User: The target is the GrdX protein from Bacillota.

Target sequence: MIITNNPAVTAAYEQMKNVRYVEGSYRDVLVEVRNLVHIGHELVTHPLMGSLKPNETPYRSVVVSDEPVQGCHTEAILIIEESIAVFDRFARTARPDRGAHASEIAKRDFREIDLSLLKSALDA

Starting nanobody, numbered sequentially along the chain: EVKLVESGGGLVQPGGSLRLSCAASGSISSFFMMGWYRQTPGKQRDLVADIFSLGMTNYGDSVKGRFTISRDNTKNTVYLQMNSLKPEDTAVYYCYGLDRDVDEYWGQGTQVTVSS

Expert: Every structure and effect described here comes from a computational prediction of the interface, not from measurement.

User: If the binder carried F32Y, would its binding get stronger?

Expert: No, predicted binding stays about the same. Phe32, in CDR1, rests against the target's His46, Leu48, Glu82 and Val86. Tyrosine keeps these contacts except His46, and the binder's Ser53 loses its hydrogen bond to Glu82. The patch seems to accept either ring. The starting design remains the template, the best so far, on which each variant is built.

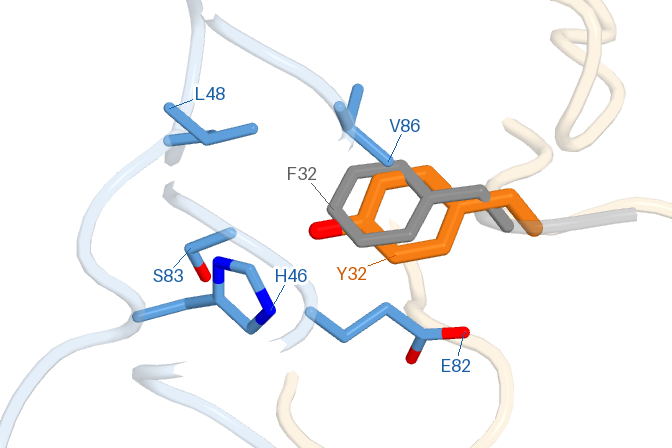
F32Y beside the target's His46, Leu48, Glu82 and Val86, with the old side chain gray, the new one orange and target residues blue. Throughout, dashed lines are the polar contacts of just the one model drawn; the text goes by what most predictions agree on, which may be fewer bonds.

User: For the variant with M56L, L98E and R100D, which way does binding move?

Expert: Sharply downward in the prediction, with no reliable pose. In the template, Met56 in CDR2 touches the target's Thr45, His46 and Ile79. In CDR3, Leu98 meets the target's Phe90 and Arg100 forms a salt bridge with its Glu82. Acids facing an aromatic ring and another acid are plausible liabilities, but the three effects can't be separated.

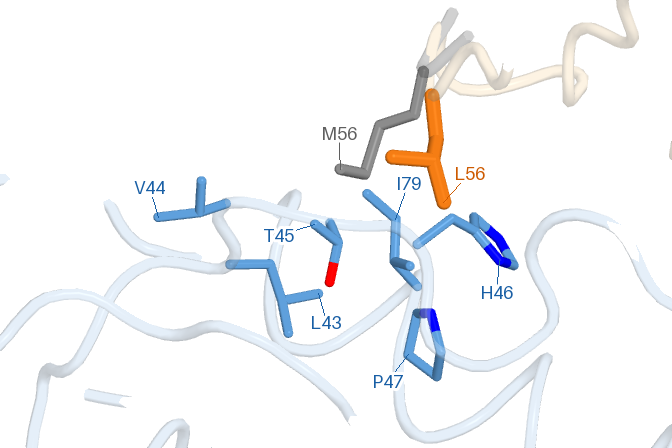
M56L, laid onto the earlier pose, near the target's Thr45, His46 and Ile79.

User: Are F52H, L54N and V102W together likely to strengthen binding?

Expert: No, they probably weaken it greatly, and the model finds no convincing complex. In CDR2, Phe52 lies on the target's His46, Leu48 and Met49, and Leu54 on its Glu75 and Ile79. Val102 in CDR3 touches the target's Arg89 and Phe90. Either the added polarity or the tryptophan's bulk could be responsible.

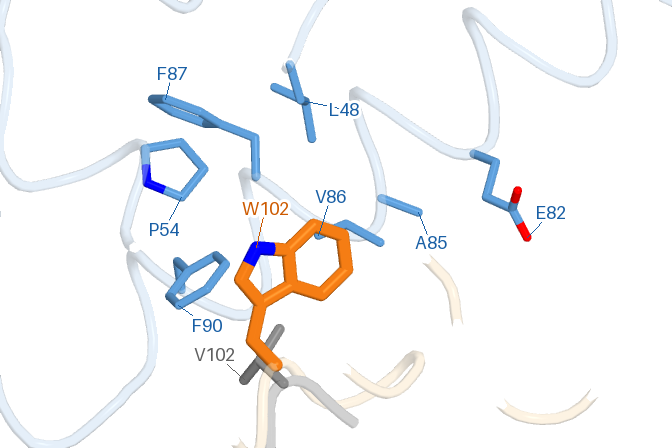
V102W, laid onto the earlier pose, near the target's Leu48, Val86 and Phe90.

User: I'm tempted to drop the variant with M56I, R100D and E104T. Would I miss a better binder?

Expert: No, drop it; predicted binding falls steeply, and the pose is uncertain. Glu104 in CDR3 pairs with the target's Lys53, so this variant removes the charges behind two salt bridges while putting a branched side chain at 56. It shares R100D with an earlier collapse, which is suggestive but not proof.

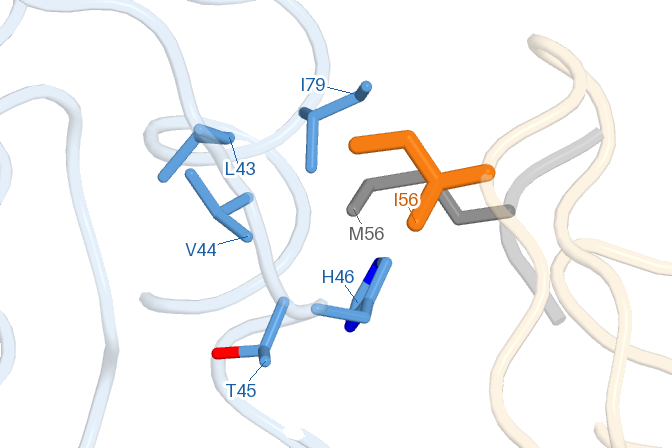
M56I beside the target's Leu43, Thr45, His46 and Ile79.

User: Does the F52Q variant bind more tightly than the template?

Expert: No, binding is predicted to be far weaker, with no dependable pose. Here a single substitution is responsible. Flexible, polar glutamine presumably can't replace the flat, nonpolar face that Phe52 offers the target's His46, Leu48 and Met49.

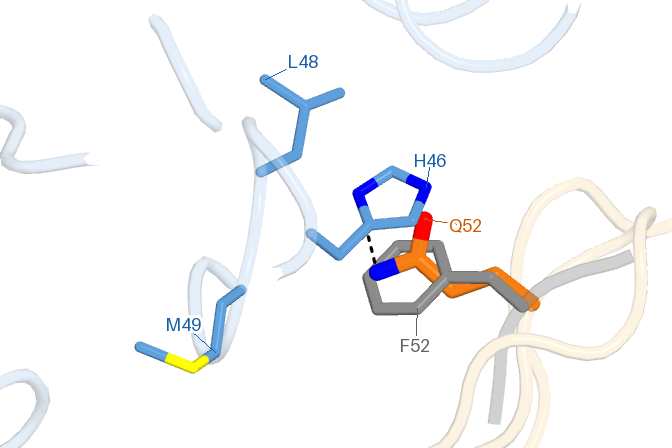
F52Q beside the target's His46, Leu48 and Met49.

User: If the binder carried N58I, R100D and V102D, would binding get stronger?

Expert: No, it is expected to weaken drastically, and the binder can't be placed reliably. Asn58 in CDR2 normally touches the target's Met49. The aspartates replace residues that meet the target's Glu82 and Phe90, so repulsion and the cost of burying charge may both contribute.

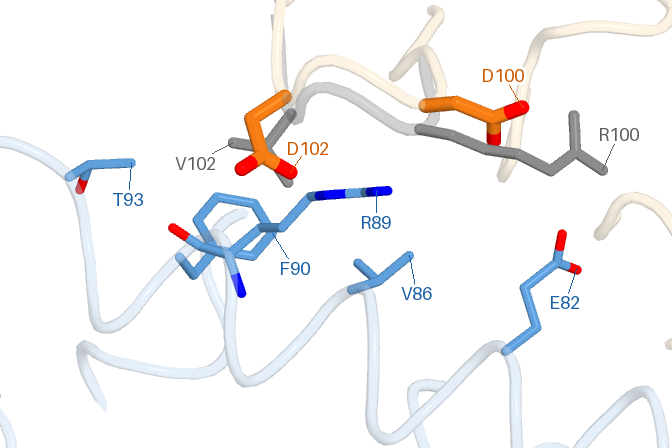
V102D and R100D, laid onto the earlier pose, near the target's Glu82, Arg89 and Phe90.

User: For V102Y, what is the direction of any change?

Expert: There is essentially none in predicted binding, although the pose shifts. Tyrosine keeps the target's Phe90, leaves Arg89 and reaches Ser51, Lys53 and Pro54. The binder gains contacts elsewhere, including a salt bridge from its Asp101 to Arg89. It loses others, including its Asp50 hydrogen bond to the target's Gly50 backbone and its Phe52 contact with Leu48. Gains and losses appear to cancel.

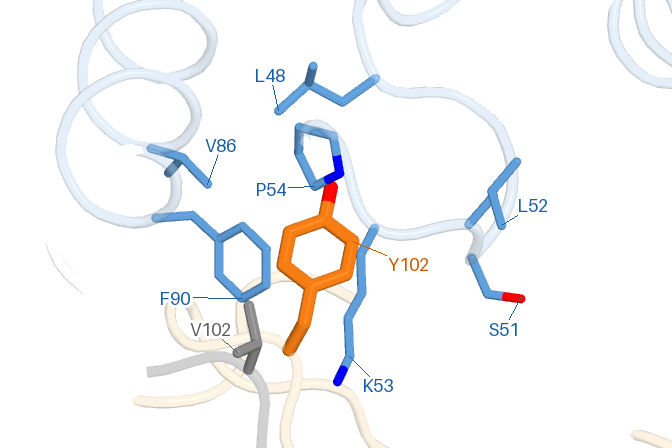
V102Y, with the old binder laid onto the new pose, near the target's Ser51, Lys53, Pro54 and Phe90.

User: Are M34T, M56L and V102S likely to strengthen binding?

Expert: No, they probably weaken it severely, leaving no credible pose. Met34 in CDR1 has no steady target contact, though it might support the binder's own structure. Serine at 102 offers less nonpolar surface to the target's Phe90, and leucine at 56 may fit differently from methionine. None can be singled out.

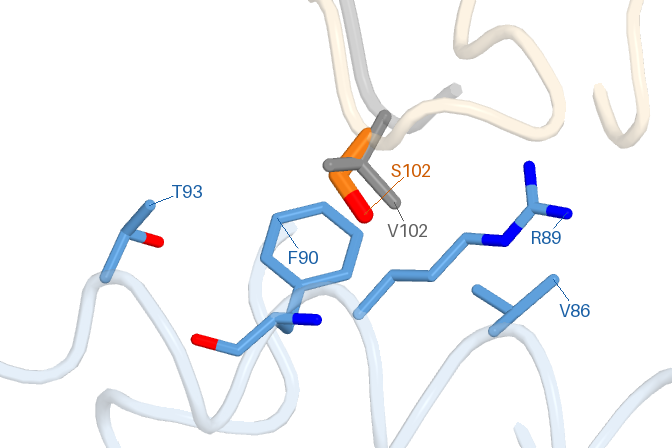
V102S beside the target's Val86, Arg89 and Phe90.

User: If I drop L54P, would I miss a better binder?

Expert: No, it is predicted to bind about the same. Proline touches the target's Glu75 and Ile79, as leucine does. The binder's Ser53 loses its bond to Glu82 and its Met56 leaves Ile79, apparently at little cost.

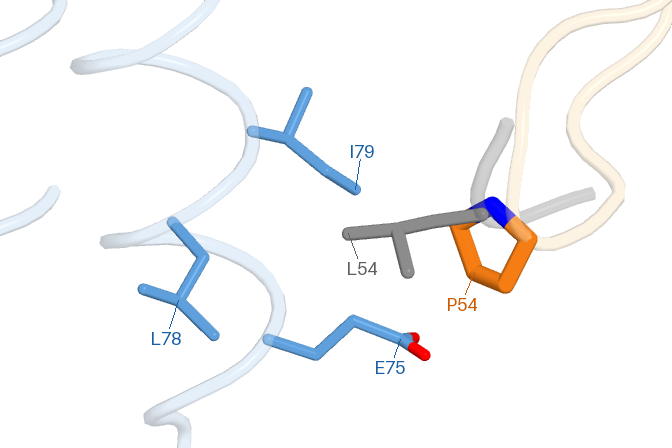
L54P beside the target's Glu75, Leu78 and Ile79.

User: Does the L54G variant bind more tightly than the template?

Expert: Yes, it is predicted to bind more tightly, and it becomes the template. The contacts don't explain this: glycine only grazes the target's Glu75, and the binder loses the same Ser53 and Met56 contacts as with proline. Glycine may let CDR2 turn with less strain.

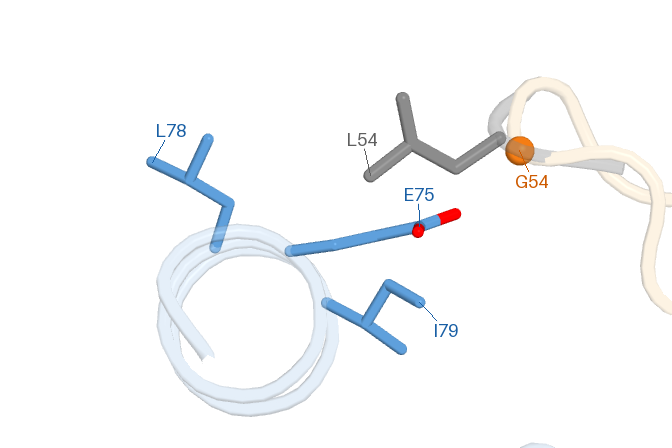
L54G beside the target's Glu75, Leu78 and Ile79.

User: If the binder carried S53K, would binding get stronger?

Expert: No, the prediction is that it weakens. Ser53 in CDR2 now makes only faint contact with the target's Glu82, whereas lysine forms a salt bridge with it. The binder's Lys64 also gains contact with the target's Ala124. These gains don't account for the decline, though a salt bridge need not repay the cost of stripping water from its charges.

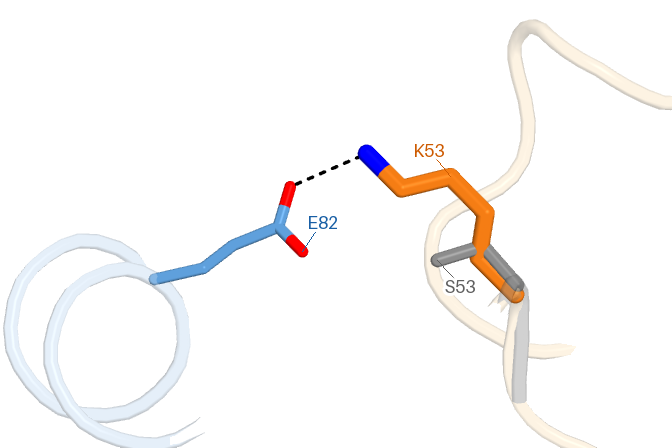
S53K beside the target's Glu82.

User: For F32Y, D50Q and R100F together, which way does binding move?

Expert: Upward: predicted binding improves, and this becomes the template. Tyr32 keeps the phenylalanine's contacts and adds a hydrogen bond to the target's Ser83. Gln50 in CDR2 retains the bond to the target's Gly50 backbone and also nestles against that residue. Phe100 gives up the salt bridge but still lies against Glu82 and keeps its backbone bond to Arg89, so position 100 evidently needn't be positive.

Elsewhere, the binder regains the Ser53 bond to Glu82 and the Met56 contact with Ile79, and its Leu47 meets the target's Ser51. Its Tyr37 and Tyr96 leave the target's Leu52, and its Tyr59 loses a backbone bond to Ser120. The credit belongs to the combination.

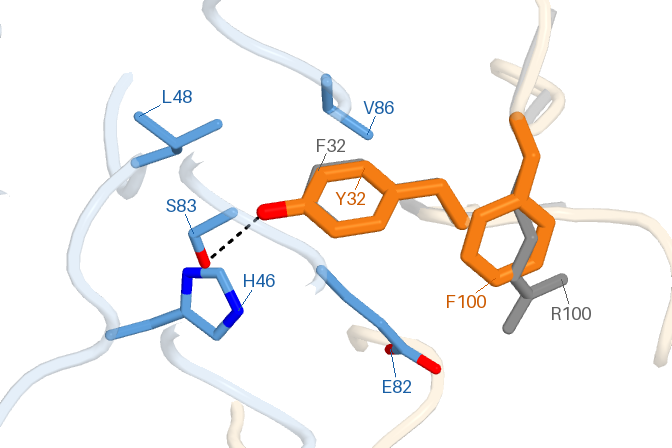
F32Y and R100F near the target's His46, Leu48, Glu82, Ser83 and Val86.

User: Is Y96F likely to strengthen binding?

Expert: No, it probably weakens it. Tyr96, at the base of CDR3, just brushes the target's Lys53, while phenylalanine settles against its Leu52. Meanwhile the binder's Leu47 and Gln50 lose packing on the target's Gly50 and Ser51 loop, which may outweigh the new contact.

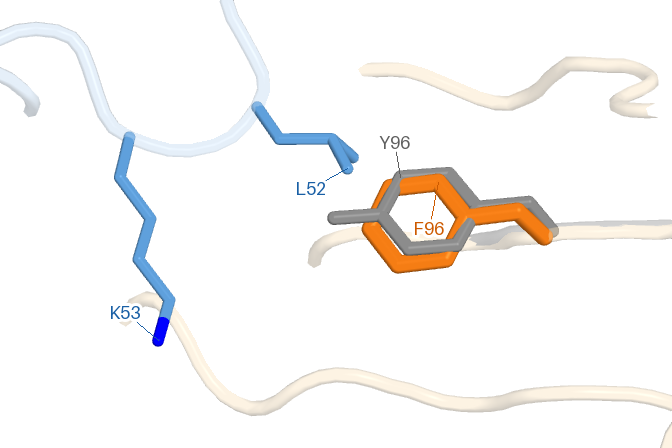
Y96F beside the target's Leu52 and Lys53.

User: I'm tempted to drop the variant with Y32F and Y59R. Would I miss a better binder?

Expert: Yes, keep it; predicted binding improves, making it the template. Phe32 retains all the tyrosine's packing and loses only the hydrogen bond to the target's Ser83. Position 59 in CDR2 hardly reaches the target's Ser120 as either tyrosine or arginine. The contacts don't explain the gain, but the hydroxyl at 32 looks dispensable.

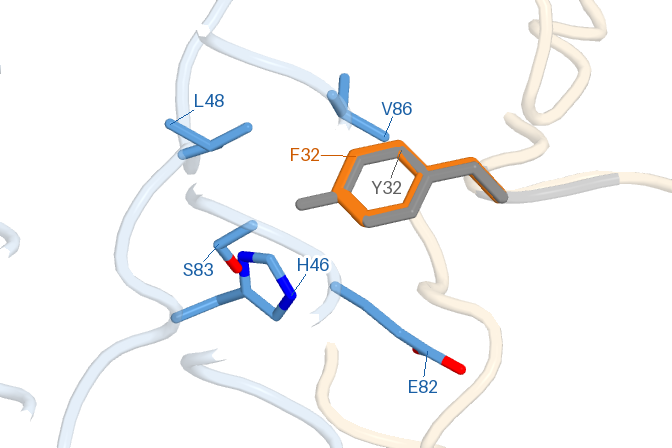
Y32F beside the target's His46, Leu48, Glu82, Ser83 and Val86.

User: Does the variant with Q50R and S53V bind more tightly than the template?

Expert: No, modelled binding is much weaker, and no pose is trustworthy. Arginine may be too large where Gln50 meets the target's Gly50, and valine lacks the hydroxyl that Ser53 offers the target's Glu82. Either or both could matter.

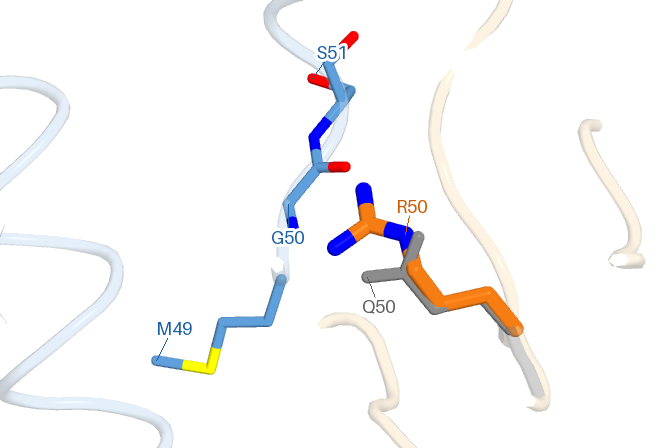
Q50R, laid onto the earlier pose, near the target's Met49, Gly50 and Ser51.

User: If the binder carried N58W and V102Y, would binding get stronger?

Expert: No, it is predicted to weaken greatly. Trp58 extends from the target's Met49 to its Gly50 and Leu117, while Tyr102 trades Phe90 for Val86 and keeps Arg89. The binder's Tyr96 gains the target's Leu52, but its Phe32, Leu47 and Gln50 lose packing on Ser83, Ser51 and Gly50, respectively. The large rings may displace their neighbors. V102Y alone is neutral on the starting design, but that different background can't pin the loss on N58W.

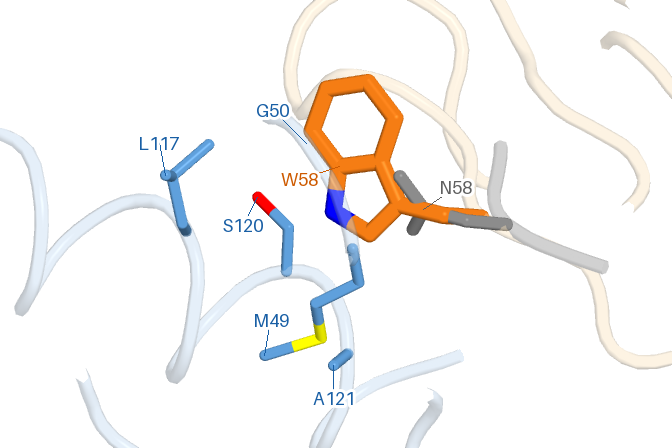
N58W beside the target's Met49, Gly50 and Leu117.

User: For F52R, what is the direction of any change?

Expert: Steeply downward in the prediction, without a well-defined complex. Arginine, like glutamine, puts a polar group where phenylalanine covers the target's His46, Leu48 and Met49. Both results suggest that this patch wants a nonpolar ring.

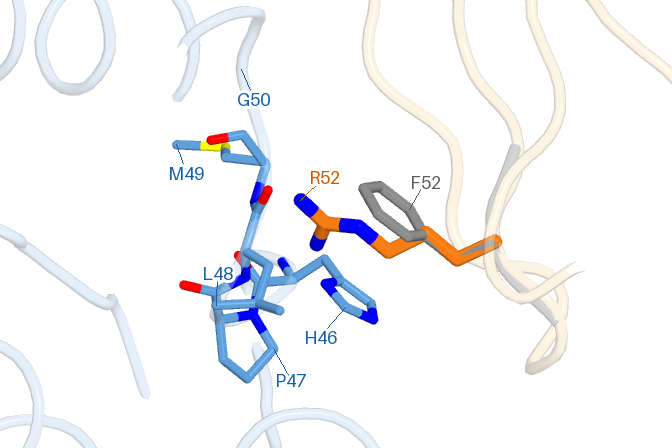
F52R, laid onto the earlier pose, near the target's His46, Leu48 and Met49.

User: Is S53R likely to strengthen binding?

Expert: No, it is probably neutral. Arginine replaces serine's hydrogen bond to the target's Glu82 with salt bridges to Glu75 and Glu82. The binder's Glu104 gains a bridge to the target's Arg95, and its Met56 trades Ile79 for Val44. As with lysine on an earlier template, pairing charges here brings no predicted benefit.

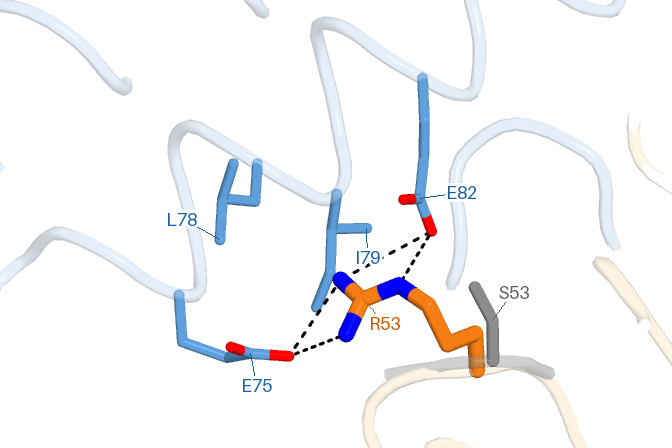
S53R beside the target's Glu75, Ile79 and Glu82.

User: If I drop the variant with Q50D, M56L and F100D, would I miss a better binder?

Expert: No, drop it; computed binding declines sharply, with no reliable pose. Asp50 is tolerated in the starting design, so suspicion falls more on the other two. Leucine may fit poorly where Met56 meets the target's Leu43, Thr45, His46 and Ile79, and Asp100 may repel its Glu82. Neither is tested alone.

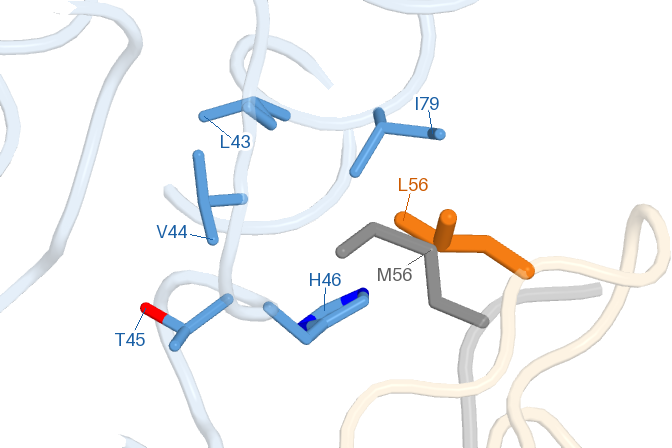
M56L beside the target's Leu43, Thr45, His46 and Ile79.

User: Which design is best overall, and what does this target want?

Expert: The best carries D50Q, L54G, Y59R and R100F, with position 32 back to phenylalanine. It is predicted to bind far better than the starting design, with a confidently modelled interface.

Its sequence: EVKLVESGGGLVQPGGSLRLSCAASGSISSFFMMGWYRQTPGKQRDLVAQIFSGGMTNRGDSVKGRFTISRDNTKNTVYLQMNSLKPEDTAVYYCYGLDFDVDEYWGQGTQVTVSS

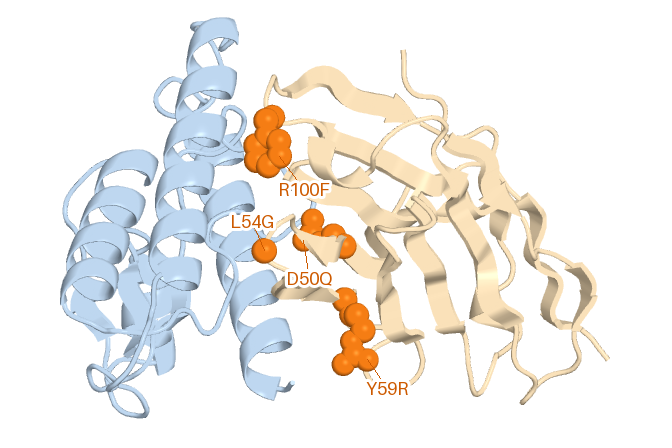
The whole final complex, with the target pale blue, the binder pale orange and side chains that differ from the start as orange spheres.

The predictions favor nonpolar cover for the target's loop around His46, Leu48 and Met49 and the neighboring helix. The clearest case is the binder's Phe52, supported by Phe or Tyr at 32 and by Met56. In CDR3, the best design sets Leu98 and Val102 against the target's Phe90, and Phe100 against its Glu82.

Polar contacts complete that interface: the binder's Gln50 bonds to the target's Gly50 backbone, Ser53 to Glu82, Asp61 to Ser120 and Glu104 to Lys53. Glycine is favored at 54 despite its minimal contact, while Arg59 has no clear role.

The predictions argue against glutamine or arginine at the binder's position 52, lysine at 53 and phenylalanine at 96. Aspartate at 100, replacements for Met56 and tryptophan at 58 also look risky, though they appear only in combinations. Extra salt bridges or larger side chains do not by themselves improve predicted binding.